Minibinder variants against a Rhizobium DUF1476 protein

The target is a DUF1476 domain-containing protein from Rhizobium.

Target sequence: MGIIDEREEALEKEYIMKLERSFHIRARRDRMLARWAAELIGRNDFDVYFDEVISAGLLTSGDEKVFKKVLSDLQYADLAIDAQTVREKMEQLLLEAVRSLDEAG

Starting binder sequence: SLKKKLAYERMQAKIKEFAEEGENWSKEKIIERFNYILFLRVVFIEEAEDEGPTEEDIEQAEEIKESLEYLVEKYLNQ

Co-folded model of the target and the binder:
């Protein structure tokens, strides 16, 4: 019946979201961070840049590695954006990522 | 959609690479590839179009997770 199928589908979605909440929050933060940095650098290949940002943080100390990658990219582009600005952006976007995930549901 | 199909095919390609190459990888690379494929799976679900992930999207995402758990157990926890 459709009602039973809908319940099973809802339970599967809930299970997936619970197991991966930290990855969802991080993916949302990193997407916003990558978009912010790509616009400043002039990268038109956003999906590729987002993949680079995600890839930088896959191991232990991942937040620090993402920070170092983004700062390095900005410095390589000769932008006057310092480390404190990047750290503050990452903190801001982490809070926004949590908020946006909670609103999605 | 075509975007979803390509994203799923990309995940499948990474699973195949893991299956074929994983016994030769360091523990650190296994963990890095595991986490990367998990992020691809999360992005696949979060790029759900207007009405969220379809039943097919969920089934595909679960298939990827099951394959990945099997490969990690095969190569990392031996």
């Amino acid at each position: 019946m459709g009602i039973i199928d809908e319940r099973e589908e809802a339970l599967e979605k809930e299970y997936i979201m619970k197991l991966e909440r930290s990855f969802h929050i991080r993916a949302r933060r990193d997407r916003m961070l990558a978009r912010w940095a790509a616009e400043l650098i002039g990268r038109n290949d956003f999906d590729v840049y987002f993949d680079e940002v995600i890839s930088a943080g896959l191991l232990t100390s991942g937040d620090e590695k993402v920070f170092k990658k983004v700062l390095s990219d900005l410095q390589y582009a000769d932008l006057a954006i310092d480390a404190q600005t990047v750290r503050e952006k990452m903190e801001q976007l982490l809070l926004e990522a949590v908020r946006s995930l909670d609103e999605a549901g | 959609s075509l975007k979803k199909k390509l994203a799923y095919e990309r995940m499948q390609a990474k699973i195949k690479e893991f299956a074929e190459e994983g016994e030769n990888w360091s523990k650190e690379k296994i963990i890095e590839r595991f986490n990367y494929i998990l992020f691809l799976r999360v992005v696949f679900i979060e790029e759900a179009e207007d009405e969220g992930p379809t039943e097919e999207d969920i089934e595909q995402a679960e298939e990827i997770k099951e394959s990945l758990e099997y490969l990690v157990e095969k190569y990392l926890n031996q």

None of these binders was made or assayed, so every structure and binding effect is a prediction.

The first variant puts p.Glu32Leu, p.Phe39Tyr and p.Ile58Asn into the binder. On helix 2, Glu32 rests against target Leu58 and Leu59, and Phe39 sits among target Phe23, Arg26, Ala27, Ile54 and Leu58. Ile58, on helix 3, has no lasting target contact. The variant is predicted to bind far more weakly, so the starting design remains the current lead. No reliable pose emerges. A buried hydroxyl at 39 or a disturbed binder core at 58 could be responsible, but the effects cannot be separated.

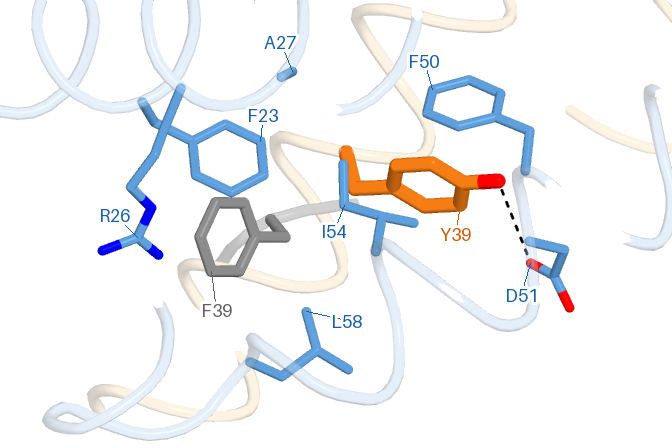
Here p.Phe39Tyr is drawn with the old side chain gray, the new one orange and target residues, including Phe23, Ala27 and Ile54, blue. Each close-up shows one of several predicted models, with close polar atoms joined by dashes; some don't hold up in repeat predictions, and the text doesn't count them.

Next is p.Lys3Ile, on helix 1, where the lysine has no steady partner on the target. Predicted affinity rises sharply, and this becomes the current lead. Ile3 lies against target Asp47, Phe50 and Asp51. The binder shifts, bringing its Leu2, Leu6 and Leu38 onto target Asp47, Asp51 and Leu19, respectively, while giving up some contacts at target Leu58 and Leu59. The branched hydrophobic side chain probably anchors helix 1 as a second binding element.

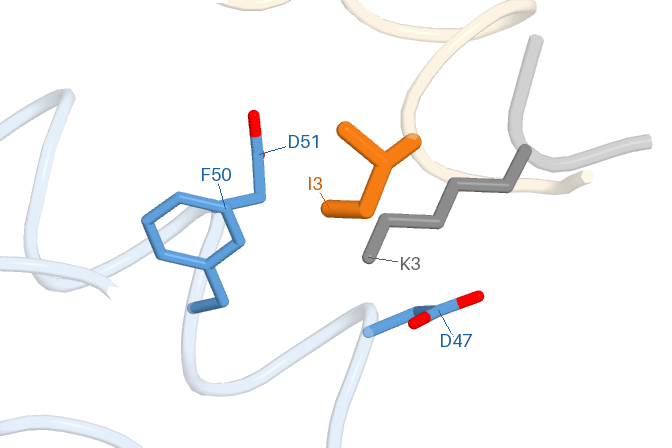
The p.Lys3Ile site faces target Asp47, Phe50 and Asp51, with the old binder overlaid on the new pose.

The following variant combines p.Ile3Pro, p.Leu38Gly and p.Glu47Met. Ile3 has the contacts just described, Leu38 covers target Leu19 and Phe23, and Glu47 forms a salt bridge with target Arg31. The predicted effect is strongly negative. Pro3 retains only target Asp47, Gly38 hardly reaches target Phe23, and Met47 trades the salt bridge for contact with target Phe50. Lost hydrophobic packing is a likely cause, and proline and glycine may also unsettle the helices.

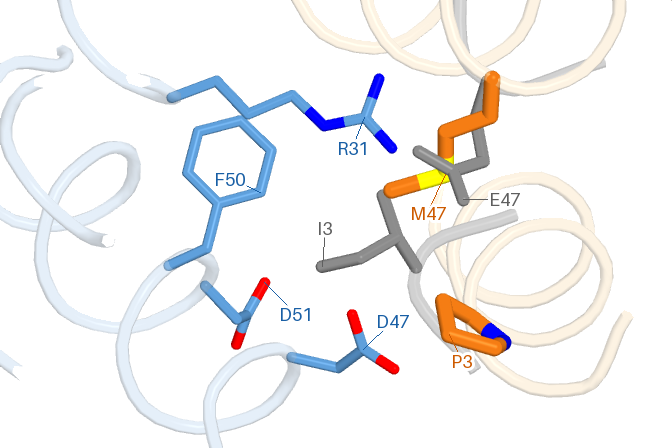
The mutations p.Ile3Pro and p.Glu47Met appear with target Arg31, Asp47, Phe50 and Asp51.

Then come p.Asn35Tyr and p.Phe39Thr. Both original residues touch target Phe23, and Phe39 also meets target Arg26, Ala27 and Ile54. The pair is predicted to diminish binding greatly, and the binder cannot be placed with confidence. Threonine is probably too small to fill the space left by the ring, though the added bulk at 35 may also matter.

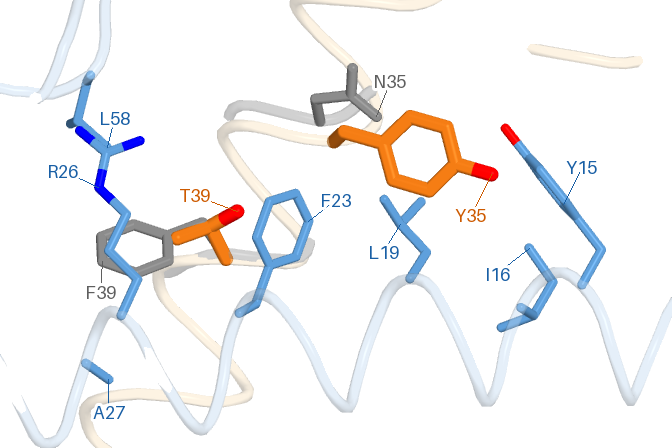
Overlaid on the earlier pose, p.Phe39Thr and p.Asn35Tyr are shown near target Leu19, Phe23, Arg26 and Ala27.

Another variant pairs p.Tyr36Gln with p.Asp50Glu on helix 2. Tyr36 leans on target Leu58, and Asp50 makes a salt bridge with target Arg31. It is predicted to bind more tightly, and both mutations enter the current lead. Gln36 stays against target Leu58 and adds a hydrogen bond to its backbone, while Glu50 touches target Arg31 without the salt bridge. Binder Arg10 and Glu32 gain hydrogen bonds to target Ser55 and Thr60, respectively, and Leu40 reaches target Leu58. These additions plausibly explain the gain, although neither mutation is tried alone.

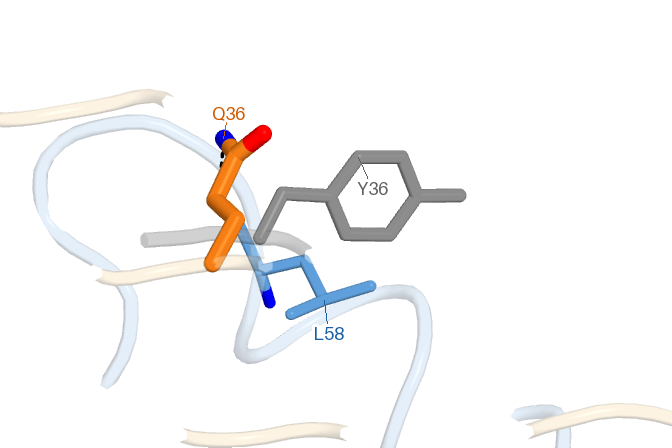
The p.Tyr36Gln site is shown beside target Leu58.

Two charges are reversed in p.Arg10Glu and p.Glu73Arg. Arg10 has a salt bridge to target Asp51 and a hydrogen bond to target Ser55, whereas Glu73 on helix 3 has no regular partner. Predicted affinity is about unchanged, and neither mutation is kept. Glu10 now sits near the like charge of target Asp51, and Arg73 remains unengaged. The contacts do not explain why this is tolerated.

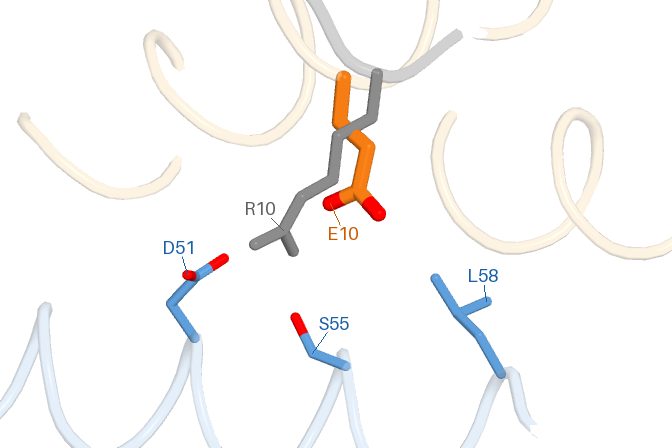
Target Asp51, Ser55 and Leu58 are drawn around p.Arg10Glu.

The next pair is p.Leu38Ile and p.Phe39Met. In the current lead, Leu38 touches target Leu19, Glu20 and Phe23, and Phe39 touches target Phe23, Arg26, Ala27 and Leu58. Predicted affinity falls. Ile38 keeps only target Phe23, and Met39 loses target Arg26. Both replacements are still hydrophobic, which suggests that this patch also selects for shape.

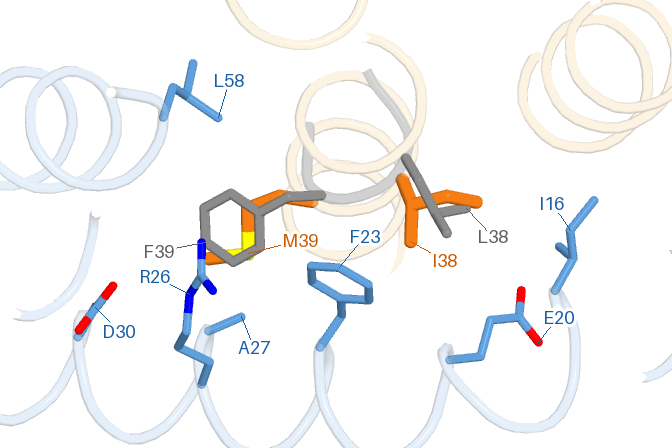
The mutations p.Phe39Met and p.Leu38Ile appear with target Glu20, Phe23, Arg26, Ala27 and Leu58.

Each helix receives one mutation with p.Leu2Gln, p.Gln36His and p.Glu73Phe. Leu2 rests on target Asp47, Gln36 touches and hydrogen bonds to target Leu58, and Glu73 is outside the interface. This variant is predicted to bind more weakly. Gln2 and His36 preserve those contacts and Phe73 adds none. Binder Glu32 loses its hydrogen bond to target Thr60, but that also happens with the neutral charge reversals, so the cause is unclear.

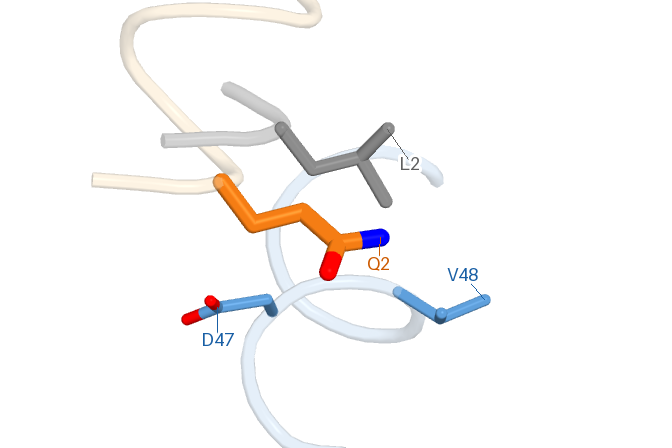
The p.Leu2Gln site is shown with target Asp47 and Val48.

Along helix 2, a variant combines p.Leu38Phe, p.Val43Phe and p.Glu46Leu. Leu38 covers target Leu19, Glu20 and Phe23, and Val43 touches target Ile54. Glu46 has a hydrogen bond to target His24 and a salt bridge to target Arg28. Predicted affinity falls steeply. Phe38 adds target Ile16 and Phe43 adds target Ala27 and Phe50, but Leu46, lying against target Ala27 and Arg28, can make neither polar bond. That loss may outweigh the extra packing, or the rings may crowd the interface.

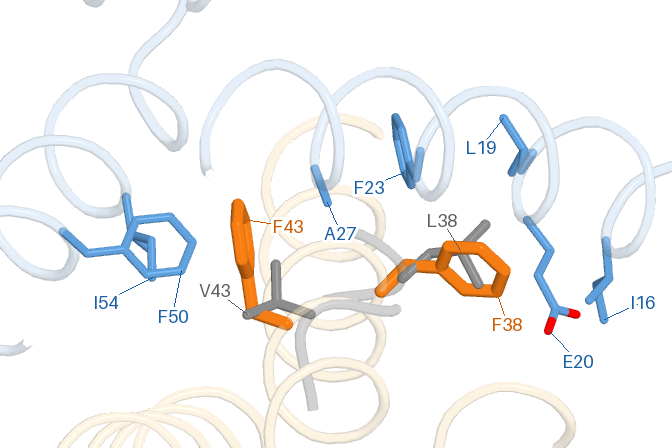
The mutations p.Leu38Phe and p.Val43Phe are drawn with target Ile16, Phe23, Ala27, Phe50 and Ile54.

Next are p.Leu6Asp and p.Glu32Tyr. Leu6 lies against target Asp51, and Glu32 hydrogen bonds to target Thr60. The predicted effect is large and negative. The pose moves, with Tyr32 bonding to the backbone of target Leu58 and Asp6 close to target Asp51. Repulsion between the aspartates could contribute, though the tyrosine cannot be ruled out.

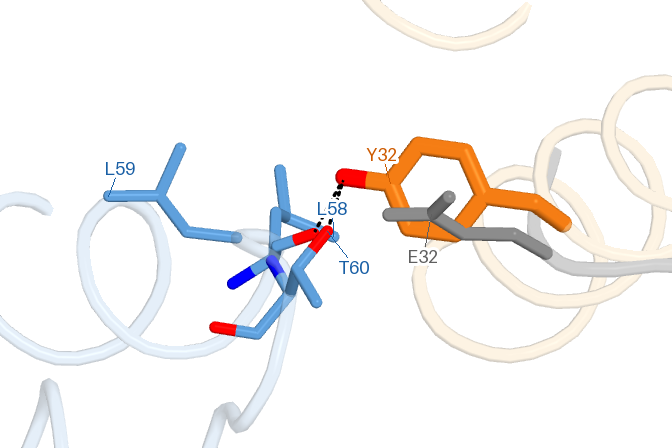
Target Leu58, Leu59 and Thr60 are shown near p.Glu32Tyr.

The mutations p.Glu47Val and p.Val72Arg replace a glutamate paired with target Arg31 and a helix 3 valine that grazes target Glu12 and Ile16. Predicted binding stays about level, and the current lead stands. Val47 only brushes target Arg31 and Phe50, while Arg72 settles against target Ile16 and binder Val43 reaches target Phe50. The new packing may offset the missing salt bridge.

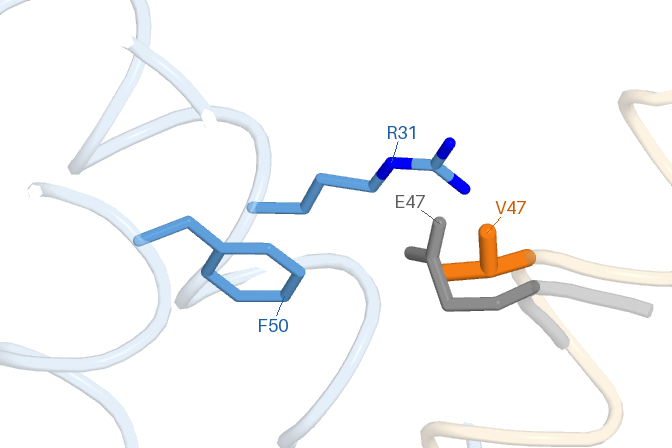
The p.Glu47Val site appears with target Arg31 and Phe50.

The single mutation p.Phe34Arg changes a helix 2 residue with only glancing contact to target Ile16. It is predicted to diminish binding. Arg34 forms a salt bridge with target Asp51, but with the binder in a different pose. One new charge pair apparently does not make up for leaving the earlier arrangement.

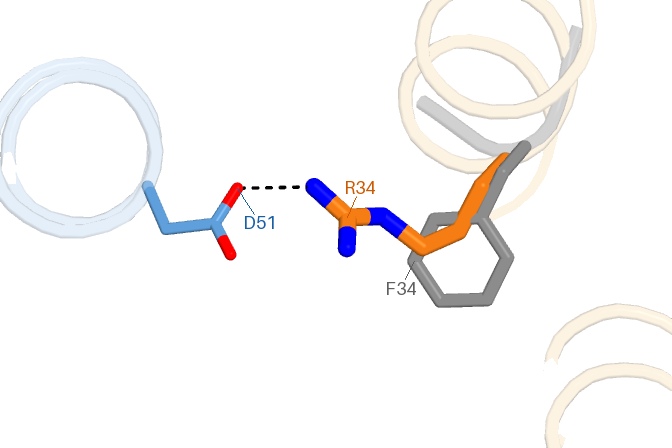
Target Asp51 is drawn with p.Phe34Arg, the old binder overlaid on the new pose.

Another variant carries p.Glu46Thr, p.Glu69Asp and p.Glu73Asn. Of these glutamates, only Glu46 engages the target, at His24 and Arg28. The predicted effect is negative. Thr46 scarcely reaches target His24, binder Val43 loses target Ile54, and the helix 3 replacements stay off the interface. As with leucine earlier, the likely problem is the absence of a long acidic side chain at 46.

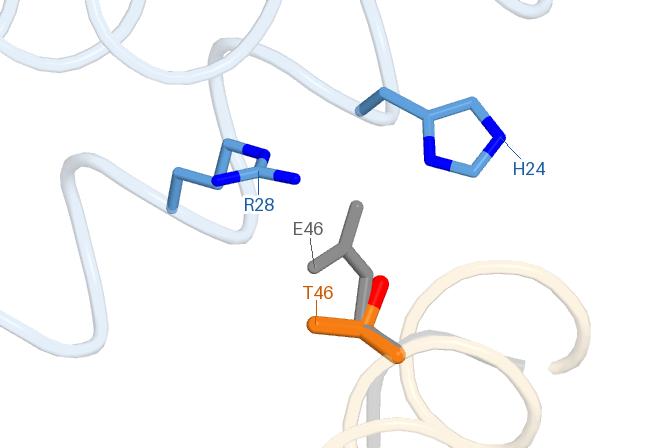
The p.Glu46Thr site is shown with target His24 and Arg28.

With p.Val42Ile, a helix 2 residue touching target Phe23 and His24 grows by one carbon. Predicted affinity hardly moves, so the current lead keeps valine. Ile42 holds both contacts and adds target Glu20, which seems too little to matter alone.

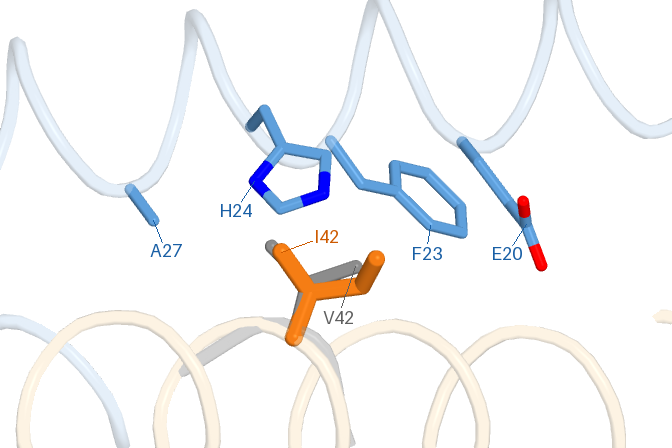
Target Glu20, Phe23, His24 and Ala27 surround p.Val42Ile.

The same p.Val42Ile is then combined with p.Ala7Leu and p.Arg10Lys on helix 1. Ala7 has no steady contact, and Arg10 bonds to target Asp51 and Ser55. The combination is predicted to boost binding and becomes the current lead. Leu7 lightly touches target Asp51 and Ile54, Lys10 preserves both polar bonds, and Ile42 again reaches target Glu20. Binder Ile3 gains a backbone hydrogen bond to target Asp47, and Val43 and Glu47 meet target Phe50, though Glu32 releases target Thr60. Since Ile42 alone is neutral, the helix 1 mutations probably improve the fit, by themselves or together with it.

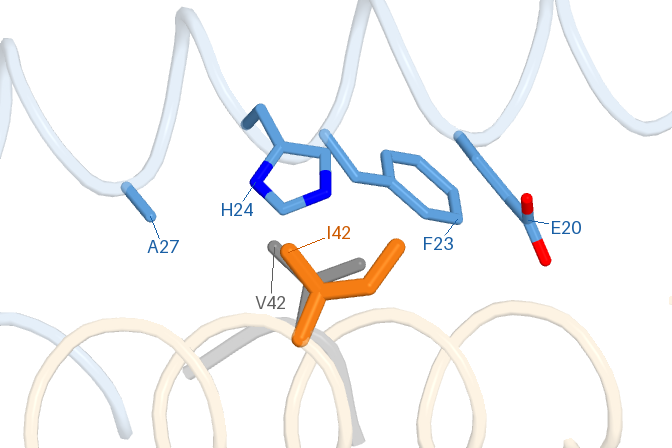
This variant's p.Val42Ile is drawn with target Glu20, Phe23, His24 and Ala27.

On helix 3, p.Leu76Phe alters a residue with no persistent target contact. The variant is predicted to bind much more weakly and has no dependable pose. Interface contacts offer no explanation, but the larger ring might disrupt how the binder's own helices fit together.

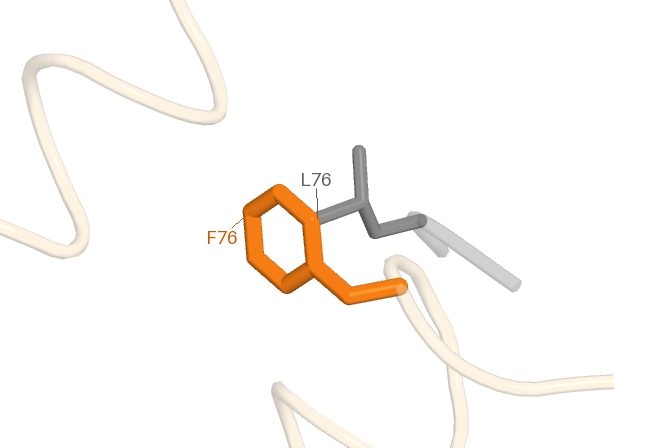
The p.Leu76Phe variant is overlaid on the earlier pose, with no target residue near enough to draw.

The pair p.Leu6His and p.Gln36Leu changes the leucine resting on target Asp51 and the glutamine bonded to the backbone of target Leu58. Predicted affinity falls sharply. His6 finds no stable partner, and Leu36 touches target Leu58 without the hydrogen bond. The binder shifts, losing its Leu2 contact and Ile3 hydrogen bond with target Asp47, as well as the Glu47 salt bridge to target Arg31. Either mutation could be loosening the contacts that hold it in position.

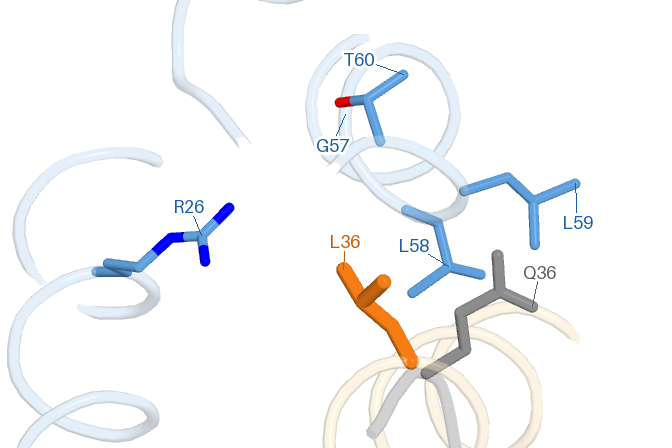
The p.Gln36Leu site appears with target Arg26, Gly57, Leu58, Leu59 and Thr60.

In p.Asn35Trp, a small polar residue against target Phe23 becomes a large aromatic one. This is predicted to diminish binding severely. Trp35 makes no lasting contact, and the pose moves, costing Gln36 its hydrogen bond to target Leu58, Ile42 its contact with target Glu20 and Glu47 its contact with target Phe50. The site probably lacks room for a large ring, which also fits the earlier variant containing Tyr35.

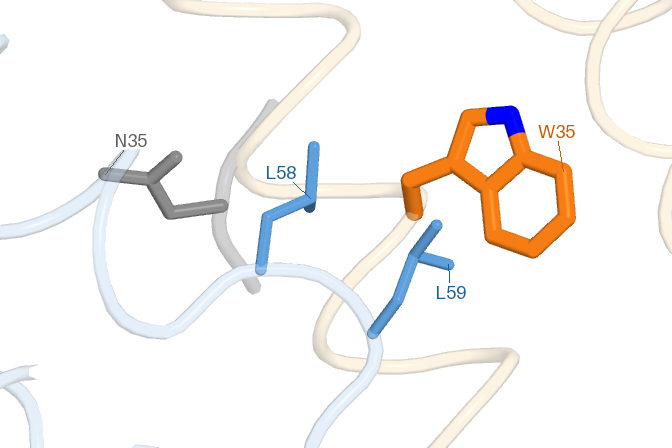
Target Leu58 and Leu59 are drawn with p.Asn35Trp, the old binder overlaid on the new pose.

The best design overall carries p.Lys3Ile, p.Ala7Leu, p.Arg10Lys, p.Tyr36Gln, p.Val42Ile and p.Asp50Glu. Its interface is confidently modelled, and it is predicted to bind far more tightly than the starting binder.

Final binder sequence: SLIKKLLYEKMQAKIKEFAEEGENWSKEKIIERFNQILFLRIVFIEEAEEEGPTEEDIEQAEEIKESLEYLVEKYLNQ

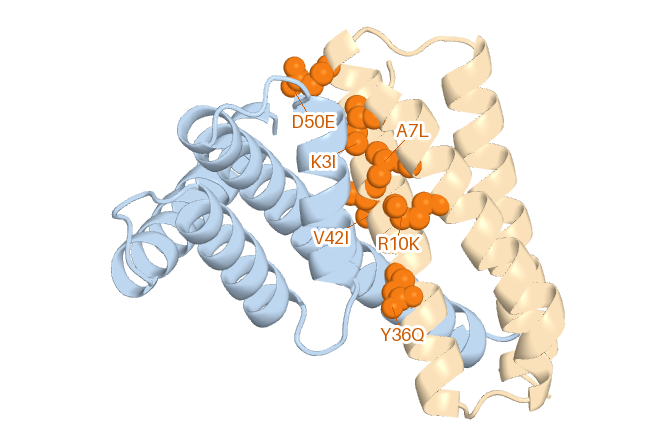
The whole complex shows the target in pale blue, the binder in pale orange and side chains that differ from the start as orange spheres.

For this target, the predictions favor a closely fitted hydrophobic face on binder helix 2. Leu38, Phe39 and isoleucine or valine at 42 gather around target Phe23, Leu40 meets target Leu58, and Val43 covers target Ala27, Phe50 and Ile54. At the edges, they favor a compact Asn35, Gln36 bonded to the backbone of target Leu58, and Glu46 facing target His24, Arg28 and Arg31. Binder Glu47 appears more replaceable. On helix 1, Ile3 against target Phe50 gives the clearest single predicted gain, with Leu2 and Leu6 alongside. Lys10 pairs with target Asp51, although a positive charge there does not appear essential.

The predictions disfavor large rings at binder positions 35 and 76 and arginine at 34. They also disfavor variants that replace Leu6, Leu38, Phe39 or Glu46, though that evidence comes from combined mutations.